The target is a thioredoxin-dependent peroxiredoxin from Gammaproteobacteria, an enzyme that reduces peroxides. The site considered here is mostly helical, with a patch of nonpolar side chains bordered by many acidic ones.

Target sequence: MSLQDQIAEYKAAFVKKAPLEVQELMQQVTKNLTETGIVDKAPKVSEKLPAFSLPNQNGETVNLDDLLAKGPVVMTFYRGGWCPYCNLELKAYQDQLANIKAANATLVAITPELPDVSLSTAEKNALEFEVLSDVNSDYARSLGLVFSLADELRPIYLSFGIEIEKHNGEGQFDLPLAATFVIAQDGTVASAFVTADYTARQEPAEVVAALKTL

The starting design was a helical minibinder of 63 residues: GAEEEAPRRRKTRRGVPLIVAYARSKIRAGELTEERAYRLFRFLFGRYLSDAELRELVRRAAQ

The two are predicted to dock like this:
């Protein structure tokens, strides 16, 4: 079952369970975010990305330049382990990890979650790739990927049992767009997927296909 | 009667003014009825607010 099929299945279940009024509010917020034009500001193919130095789920520092010295990098931004679409995506990347490694690439997932929360997410999904904590969203912001969780969504998230501050730190409501980049060894973007639709994710098999063209 | 609000009510009330404003805007536009506003508020706040408090939020949204 593809990631797209799994997402469609989850969305169908959500539509059956959530009140229409909640669905309409969430759709309006996504529409508002889309209309800001935030996606147009994200990195494009052929642009060179800035370096990072971020802790992984074990508290160890990971540097983009060190990864690029070994091969291309797949960099995927996710909102948090509280997000069901993010968990589906991370598991789908785990299923494709052998193919990514066979293409001589390193996969990193980047999240605003604190490192100990990132460890919990990695354990929950049996992840064998680096999960990097972008605390305060500083790296994602440098790429133009950051928005603040709309205040009217906070009661909806609480009703779903989601307390974002437990994941990201007190006062931290900034989140990255769903975004996946394939980065060549010279640091330039070879492939980009960026969306304001928090339910949309790139199929990992497409990322593997992009890697094969490098 | 027993107090229905939890000791940490600031967390349960953080979004209330914004949701009421959202509902007011939609009611004024003819896109949301008071009964549907009640269902929205009950879903979001029904674990923290009494029915009387939920009905008061609907009344404020309808102003």
């Amino acid at each position: 079952m593809s990631l797209q099929d799994q997402i469609a299945e989850y969305k169908a279940a959500f539509v059956k369970k959530a009140p229409l009024e909640v669905q309409e509010l969430m759709q309006q917020v996504t529409k508002n975010l889309t209309e800001t034009g935030i996606v147009d500001k994200a990195p494009k193919v052929s642009e060179k990305l800035p370096a990072f130095s971020l802790p992984n789920q074990n508290g160890e520092t990971v540097n983009l330049d060190d990864l690029l010295a070994k091969g291309p990098v797949v960099m995927t931004f996710y909102r948090g382990g509280w997000c069901p679409y993010c968990n589906l995506e991370l598991k789908a990347y785990q299923d494709q990890l052998a193919n990514i490694k066979a293409a001589n690439a390193t996969l990193v997932a980047i999240t605003p979650e604190l490192p100990d929360v990132s460890l919990s997410t990695a354990e929950k999904n049996a992840l064998e790739f680096e999960v990097l904590s972008d605390v305060n969203s500083d790296y994602a912001r440098s790429l133009g990927l950051v928005f603040s969780l709309a205040d009217e969504l906070r009661p909806i998230y609480l009703s779903f049992g989601i307390e974002i501050e437990k994941h990201n730190g007190e006062g931290q409501f900034d989140l990255p767009l769903a975004a996946t980049f394939v980065i060549a060894q010279d640091g330039t973007v070879a492939s980009a997927f960026v969306t304001a639709d928090y339910t949309a994710r790139q199929e990992p098999a497409e990322v593997v296909a992009a890697l094969k063209t490098l | 009667g027993a107090e229905e609000e939890a000791p940490r009510r600031r967390k349960t009330r953080r979004g209330v003014p914004l949701i009421v404003a959202y509902a007011r805007s939609k009611i004024r536009a003819g896109e949301l009825t008071e009964e549907r506003a009640y269902r929205l508020f009950r879903f979001l706040f029904g674990r923290y607010l009494s029915d009387a408090e939920l009905r008061e939020l609907v009344r404020r949204a309808a102003q």

Every structure and every judgment of binding below comes from computation rather than experiment.

At the start, the binder's first helix laid L18, I19, Y22 and K26 against the target. Its second helix placed L40, F43, L44 and F45 on the nonpolar patch, while R36 and R39 formed salt bridges at the edge. Each trial was made from, and compared with, the best design so far, called the parent.

Trial 1 made the edit L18H, at a leucine that rested against target D151. Predicted affinity rose sharply, and the variant became the parent. The histidine reached both D151 and E152 of the target. Elsewhere, binder K11 gained a salt bridge to target E165, and binder F43 lost contact with target F160. A polar ring able to donate hydrogen bonds probably suits this acidic spot better than leucine, although only packing was seen there.

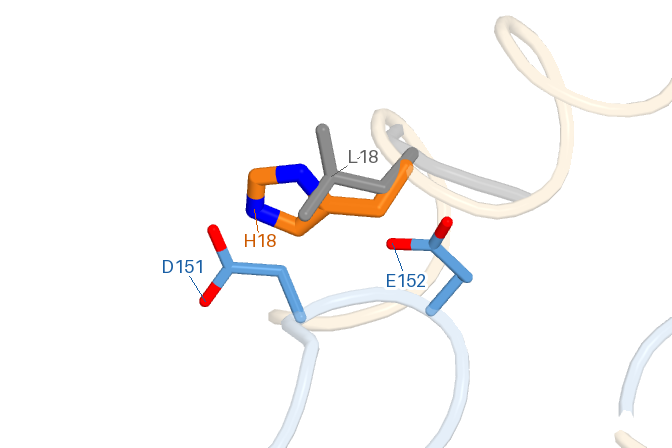
L18H beside target D151 and E152, with the old side chain in gray, the new one in orange and target residues in blue. Throughout, dashed lines are the polar contacts of just the one model drawn; a bond that most other predictions lack is treated as absent in the text.

Trial 2 tested R36K+F45V. The arginine had formed salt bridges with target E21 and E24, and the phenylalanine had covered target P155. The variant was expected to be a much weaker binder, and it could not be placed reliably on the target. Lysine keeps the charge but has less reach, and valine is much smaller than phenylalanine, so either edit could have been responsible.

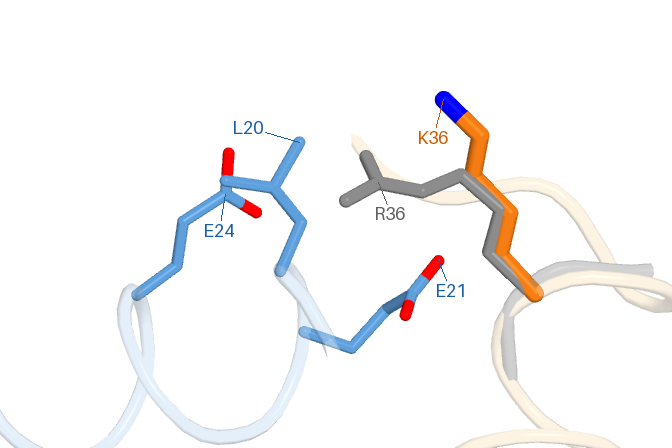
R36K with target L20, E21 and E24.

In trial 3, L40D+F43Y+L44E altered the nonpolar face of the second helix. Binder L40 had touched target E21 and V22, F43 had touched P19 and V22, and L44 had touched I156. The combination was predicted to be severely damaging, and no dependable binding arrangement emerged. Pressing carboxylates against a nonpolar patch with acidic surroundings is probably costly, though the tyrosine's share could not be separated.

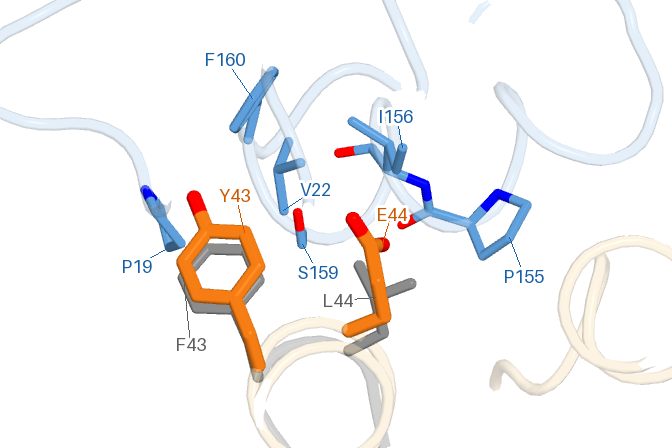
F43Y and L44E overlaid on the parent's pose, near target P19, V22, I156 and F160.

Trial 4, H18N+L40N, replaced the histidine lying against target D151 and E152 and the leucine lying against target E21 and V22. Predicted affinity fell steeply, leaving the binder's position uncertain. Asparagine is short and polar, and may have supplied neither the ring's surface nor the leucine's nonpolar contact.

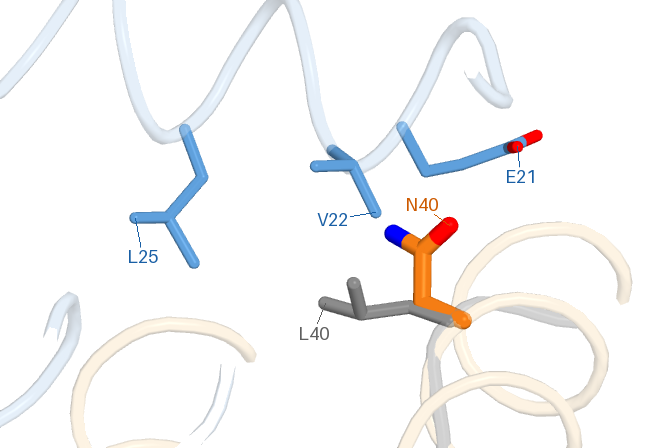
L40N overlaid on the parent's pose, with target E21, V22 and L25.

Trial 5 combined A2P+T12V+R36Q. Binder A2 had no consistent partner, T12 grazed target P155 and L158, and R36 paired with target E21 and E24. The modelled interaction got weaker. P2 stayed clear of the target, V12 settled against target L158, and binder F43 regained target F160. Q36 still touched target E21 but made no salt bridges, a loss that likely outweighed the added packing.

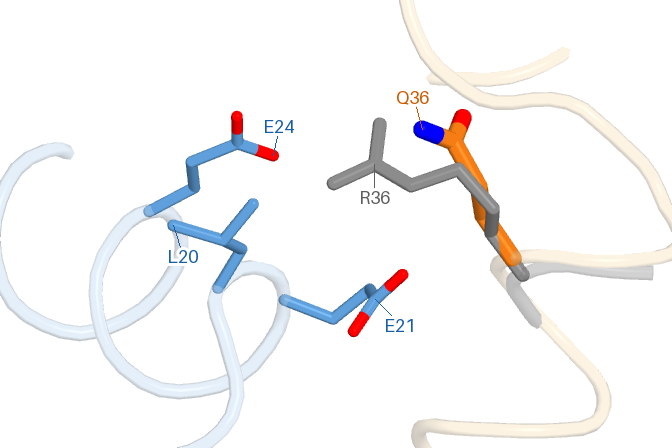
R36Q with target L20, E21 and E24.

Trial 6 applied L40Y+L44V to the leucine that met target E21 and V22 and the one that met target I156. These edits were expected to hurt badly, and they gave no trustworthy model of the complex. Tyrosine may have been too bulky for the first position, or valine too short for the second.

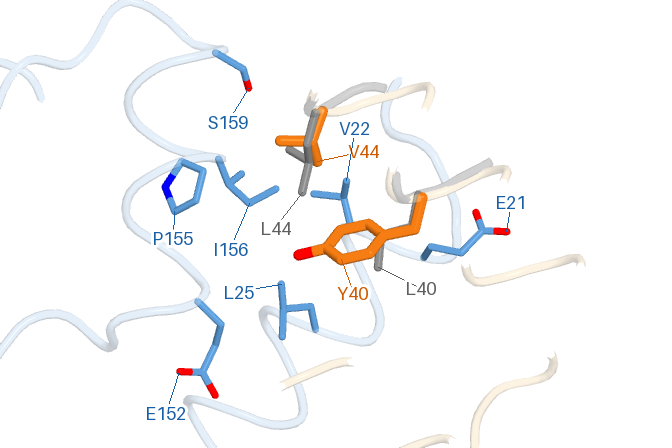
L40Y and L44V among target E21, V22, L25, P155 and I156.

Trial 7, H18L+R36E, restored leucine beside target D151 and E152 and reversed the charge facing target E21 and E24. Predicted affinity dropped greatly. The binder adopted a different pose, with L18 against target L158, G161 and E163 and with E36 lacking a stable partner. Leucine had already fared worse than histidine at position 18, and repulsion between glutamates plausibly added to the cost.

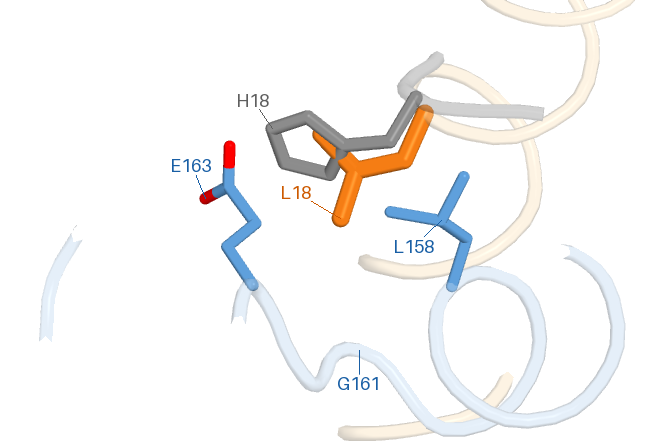
H18L with target L158, G161 and E163, the parent overlaid on the variant's pose.

Trial 8 introduced R9K+H18F+E53Q. Of the old residues, only H18 had steady target contacts, with D151 and E152. The variant was expected to be a weaker binder. Phenylalanine touched the same acidic pair, while K9 and Q53 remained off the interface. This suggested that histidine's polarity mattered as well as its ring, although indirect effects of the other edits could not be excluded.

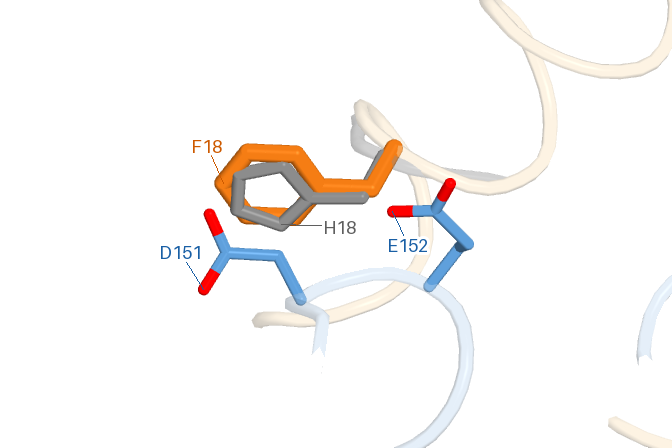
H18F beside target D151 and E152.

Trial 9 tested T12V+I19V. The threonine had lightly brushed target P155 and L158, and the isoleucine had leaned on target E152 and P155. The modelled interaction got stronger, and both edits joined H18 in the new parent. V12 made firmer contact with target L158, whereas V19 kept only E152. The gain may have come from nonpolar packing at position 12 or an easier fit at position 19, but neither edit was tried alone.

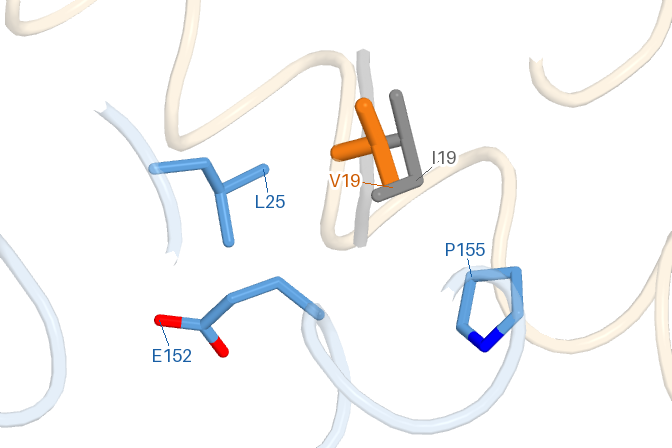
I19V with target L25, E152 and P155.

In trial 10, L40Y+F43D changed the binder residues that together covered target P19, E21 and V22. The pair was predicted to be highly damaging, and no reliable pose was found. Aspartate would put a charge where an aromatic ring had met nonpolar side chains, and tyrosine may again have crowded position 40.

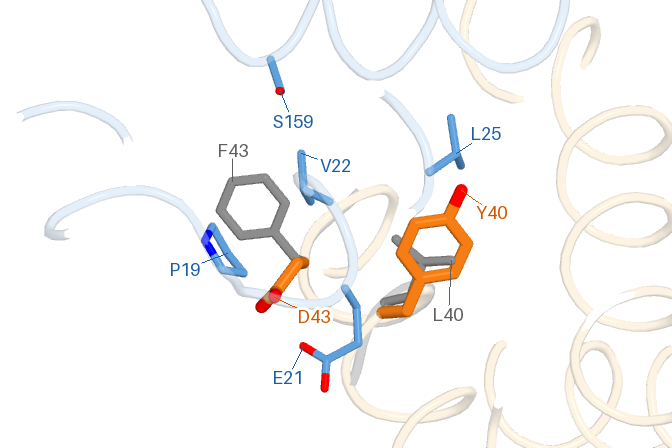
F43D and L40Y overlaid on the parent's pose, near target P19, E21, V22 and L25.

Trial 11 made the single edit Y22I. In the parent, this tyrosine lay against target L25 and Q28 and formed a hydrogen bond to the backbone of L25. Predicted affinity fell sharply, and the binder no longer had a well-defined placement. Isoleucine lacks both the broad ring and the hydroxyl, so the loss probably reflected the missing packing, the missing hydrogen bond or both.

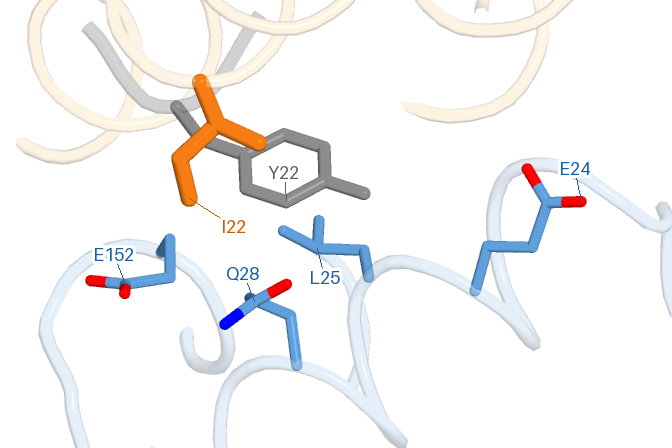
Y22I with target E24, L25, Q28 and E152.

Trial 12 combined P7R+V12T+L44I. Binder P7 had no lasting contact, V12 touched target L158, and L44 touched target I156. The set was predicted to be advantageous and was carried forward. R7 formed salt bridges with target E163 and E170, despite lying near the like charge of target K166. I44 reached target P155 as well as I156, while T12 returned to a glancing contact. In addition, binder K11 paired with target E170, K26 rested on target Q28, and L40 reached target L25. Better charge pairing and closer packing could both have contributed.

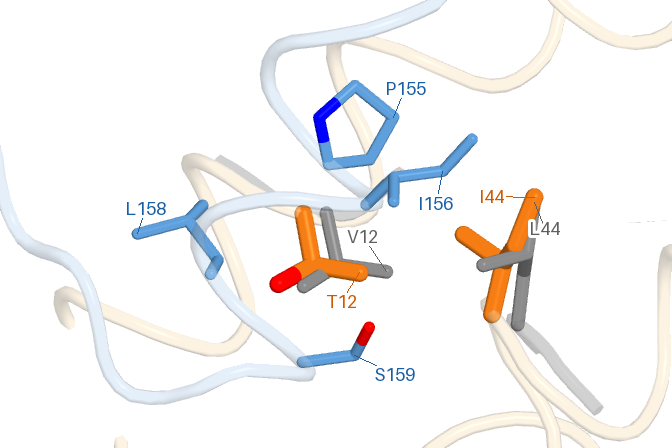
L44I and V12T with target P155, I156, L158 and S159.

Trial 13 tested L40K alone, at a leucine now in contact with target E21, V22 and L25. The variant was expected to be a far weaker binder, with no convincing position on the target. Although lysine might have paired with target E21, the neighboring V22 and L25 apparently call for a nonpolar partner. That reading also fits the variants carrying aspartate, asparagine or the larger, partly polar tyrosine here.

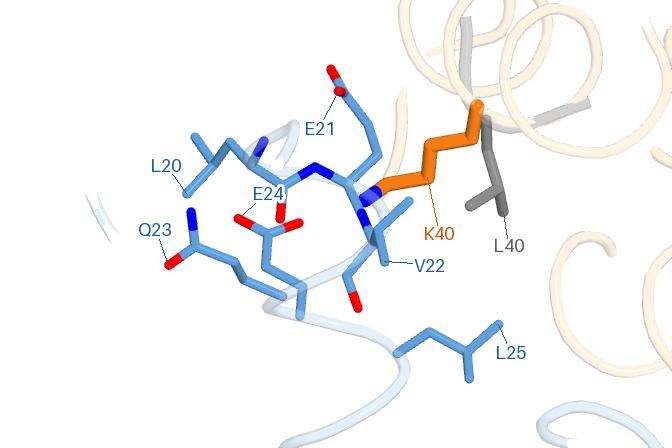
L40K overlaid on the parent's pose, beside target L20 through L25.

Trial 14 introduced E4D+R7L+F43L. Binder E4 had paired with target K166, R7 had paired with target E163 and E170, and F43 had spanned target P19, V22 and F160. The modelled interaction got much weaker. Neither D4 nor L7 held a steady contact, and L43 kept P19 and V22 but missed F160. Lost salt bridges and reduced nonpolar coverage were both likely causes.

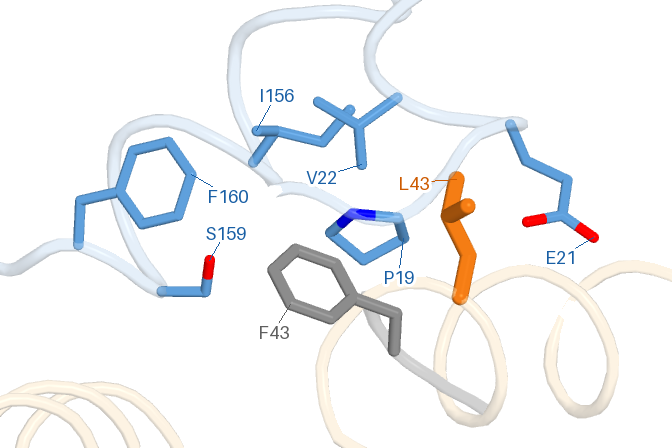
F43L near target P19, V22, I156 and F160.

Trial 15, H18K+R36K+L40K, put lysines where histidine had met target D151 and E152, arginine had met E21 and E24, and leucine had met E21, V22 and L25. The edits were expected to hurt greatly, and the bound arrangement could not be resolved. L40K had been enough to do this by itself, so little could be inferred about the other lysines.

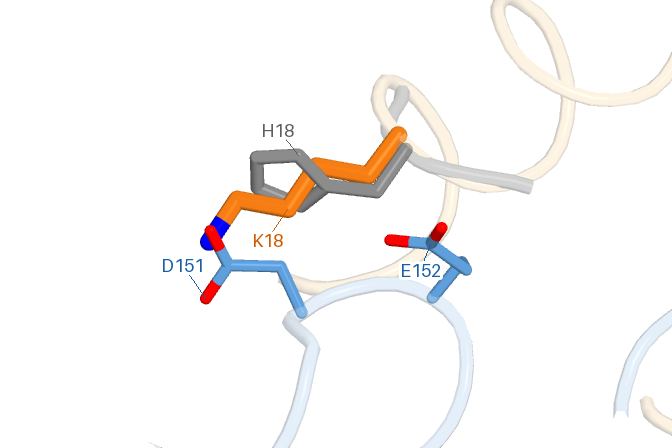
H18K overlaid on the parent's pose, beside target D151 and E152.

Trial 16 tested H18F+K26Q+F43L. Binder H18 had touched target D151 and E152, K26 had hydrogen bonded to and rested on target Q28, and F43 had covered target P19, V22 and F160. Predicted affinity fell a long way. F18 kept the histidine's partners, but Q26 only skimmed Q28, L43 retained just P19, and binder L40 lost target L25. Both H18F and F43L had appeared in earlier variants predicted to be weaker, and several losses probably added up here.

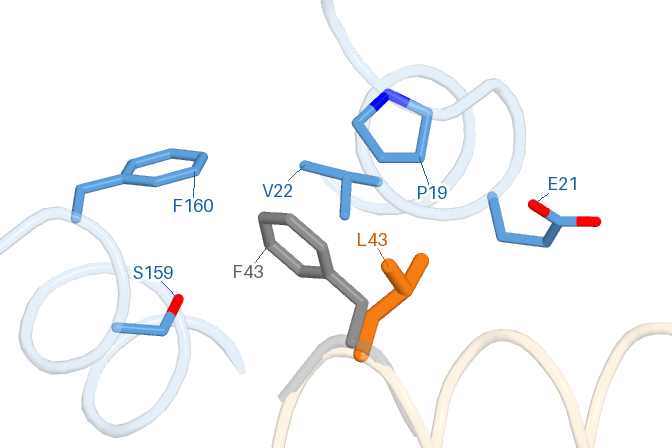
F43L with target P19, E21, V22, S159 and F160.

Trial 17 made T12S+K26H, changing the threonine at the fringe of target P155 and L158 and the lysine bonded to target Q28. The edits were predicted to be tolerated, with essentially no change, and the parent was kept. S12 made the same faint contacts, H26 lay against Q28 without the hydrogen bond, and binder R8 gained packing against target E163. The hydrogen bond therefore seemed dispensable, or was offset by the new contact.

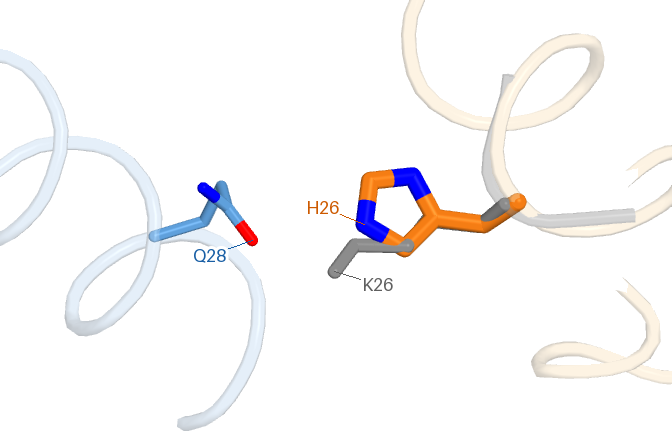
K26H beside target Q28.

The best design overall was the variant from trial 12. It differed from the start by P7R+L18H+I19V+L44I and was expected to be a much stronger binder, with a confidently modelled interface.

Final sequence: GAEEEARRRRKTRRGVPHVVAYARSKIRAGELTEERAYRLFRFIFGRYLSDAELRELVRRAAQ

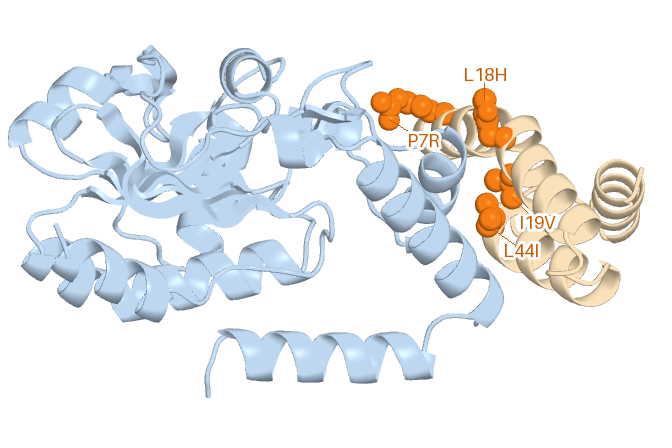
The whole final complex, with the target in pale blue, the binder in pale orange and side chains that differ from the start as orange spheres.

Against this target, the predictions favor a nonpolar center on the binder's second helix: leucine at position 40 against target V22 and L25, phenylalanine at 43 across P19, V22 and F160, and isoleucine at 44 with phenylalanine at 45 over the P155 and I156 region. On the first helix they favor tyrosine at 22, which reaches the backbone of target L25, and histidine at 18 beside target D151 and E152. The evidence is most direct for positions 18, 22 and 40, each of which was edited alone.

Around that center, the predictions favor long, positively charged side chains, with binder R36 and R39 facing the target's E21 and E24 region, and R7, R8 and K11 facing its E163, E165 and E170. Binder positions 12 and 26 appear more permissive, and valine is acceptable at 19. The changes to avoid are charged, polar or oversized residues at 40, loss of the aromatic rings at 22 and 43, a purely nonpolar residue at 18, and removal of the arginines that pair with the target's acidic rim.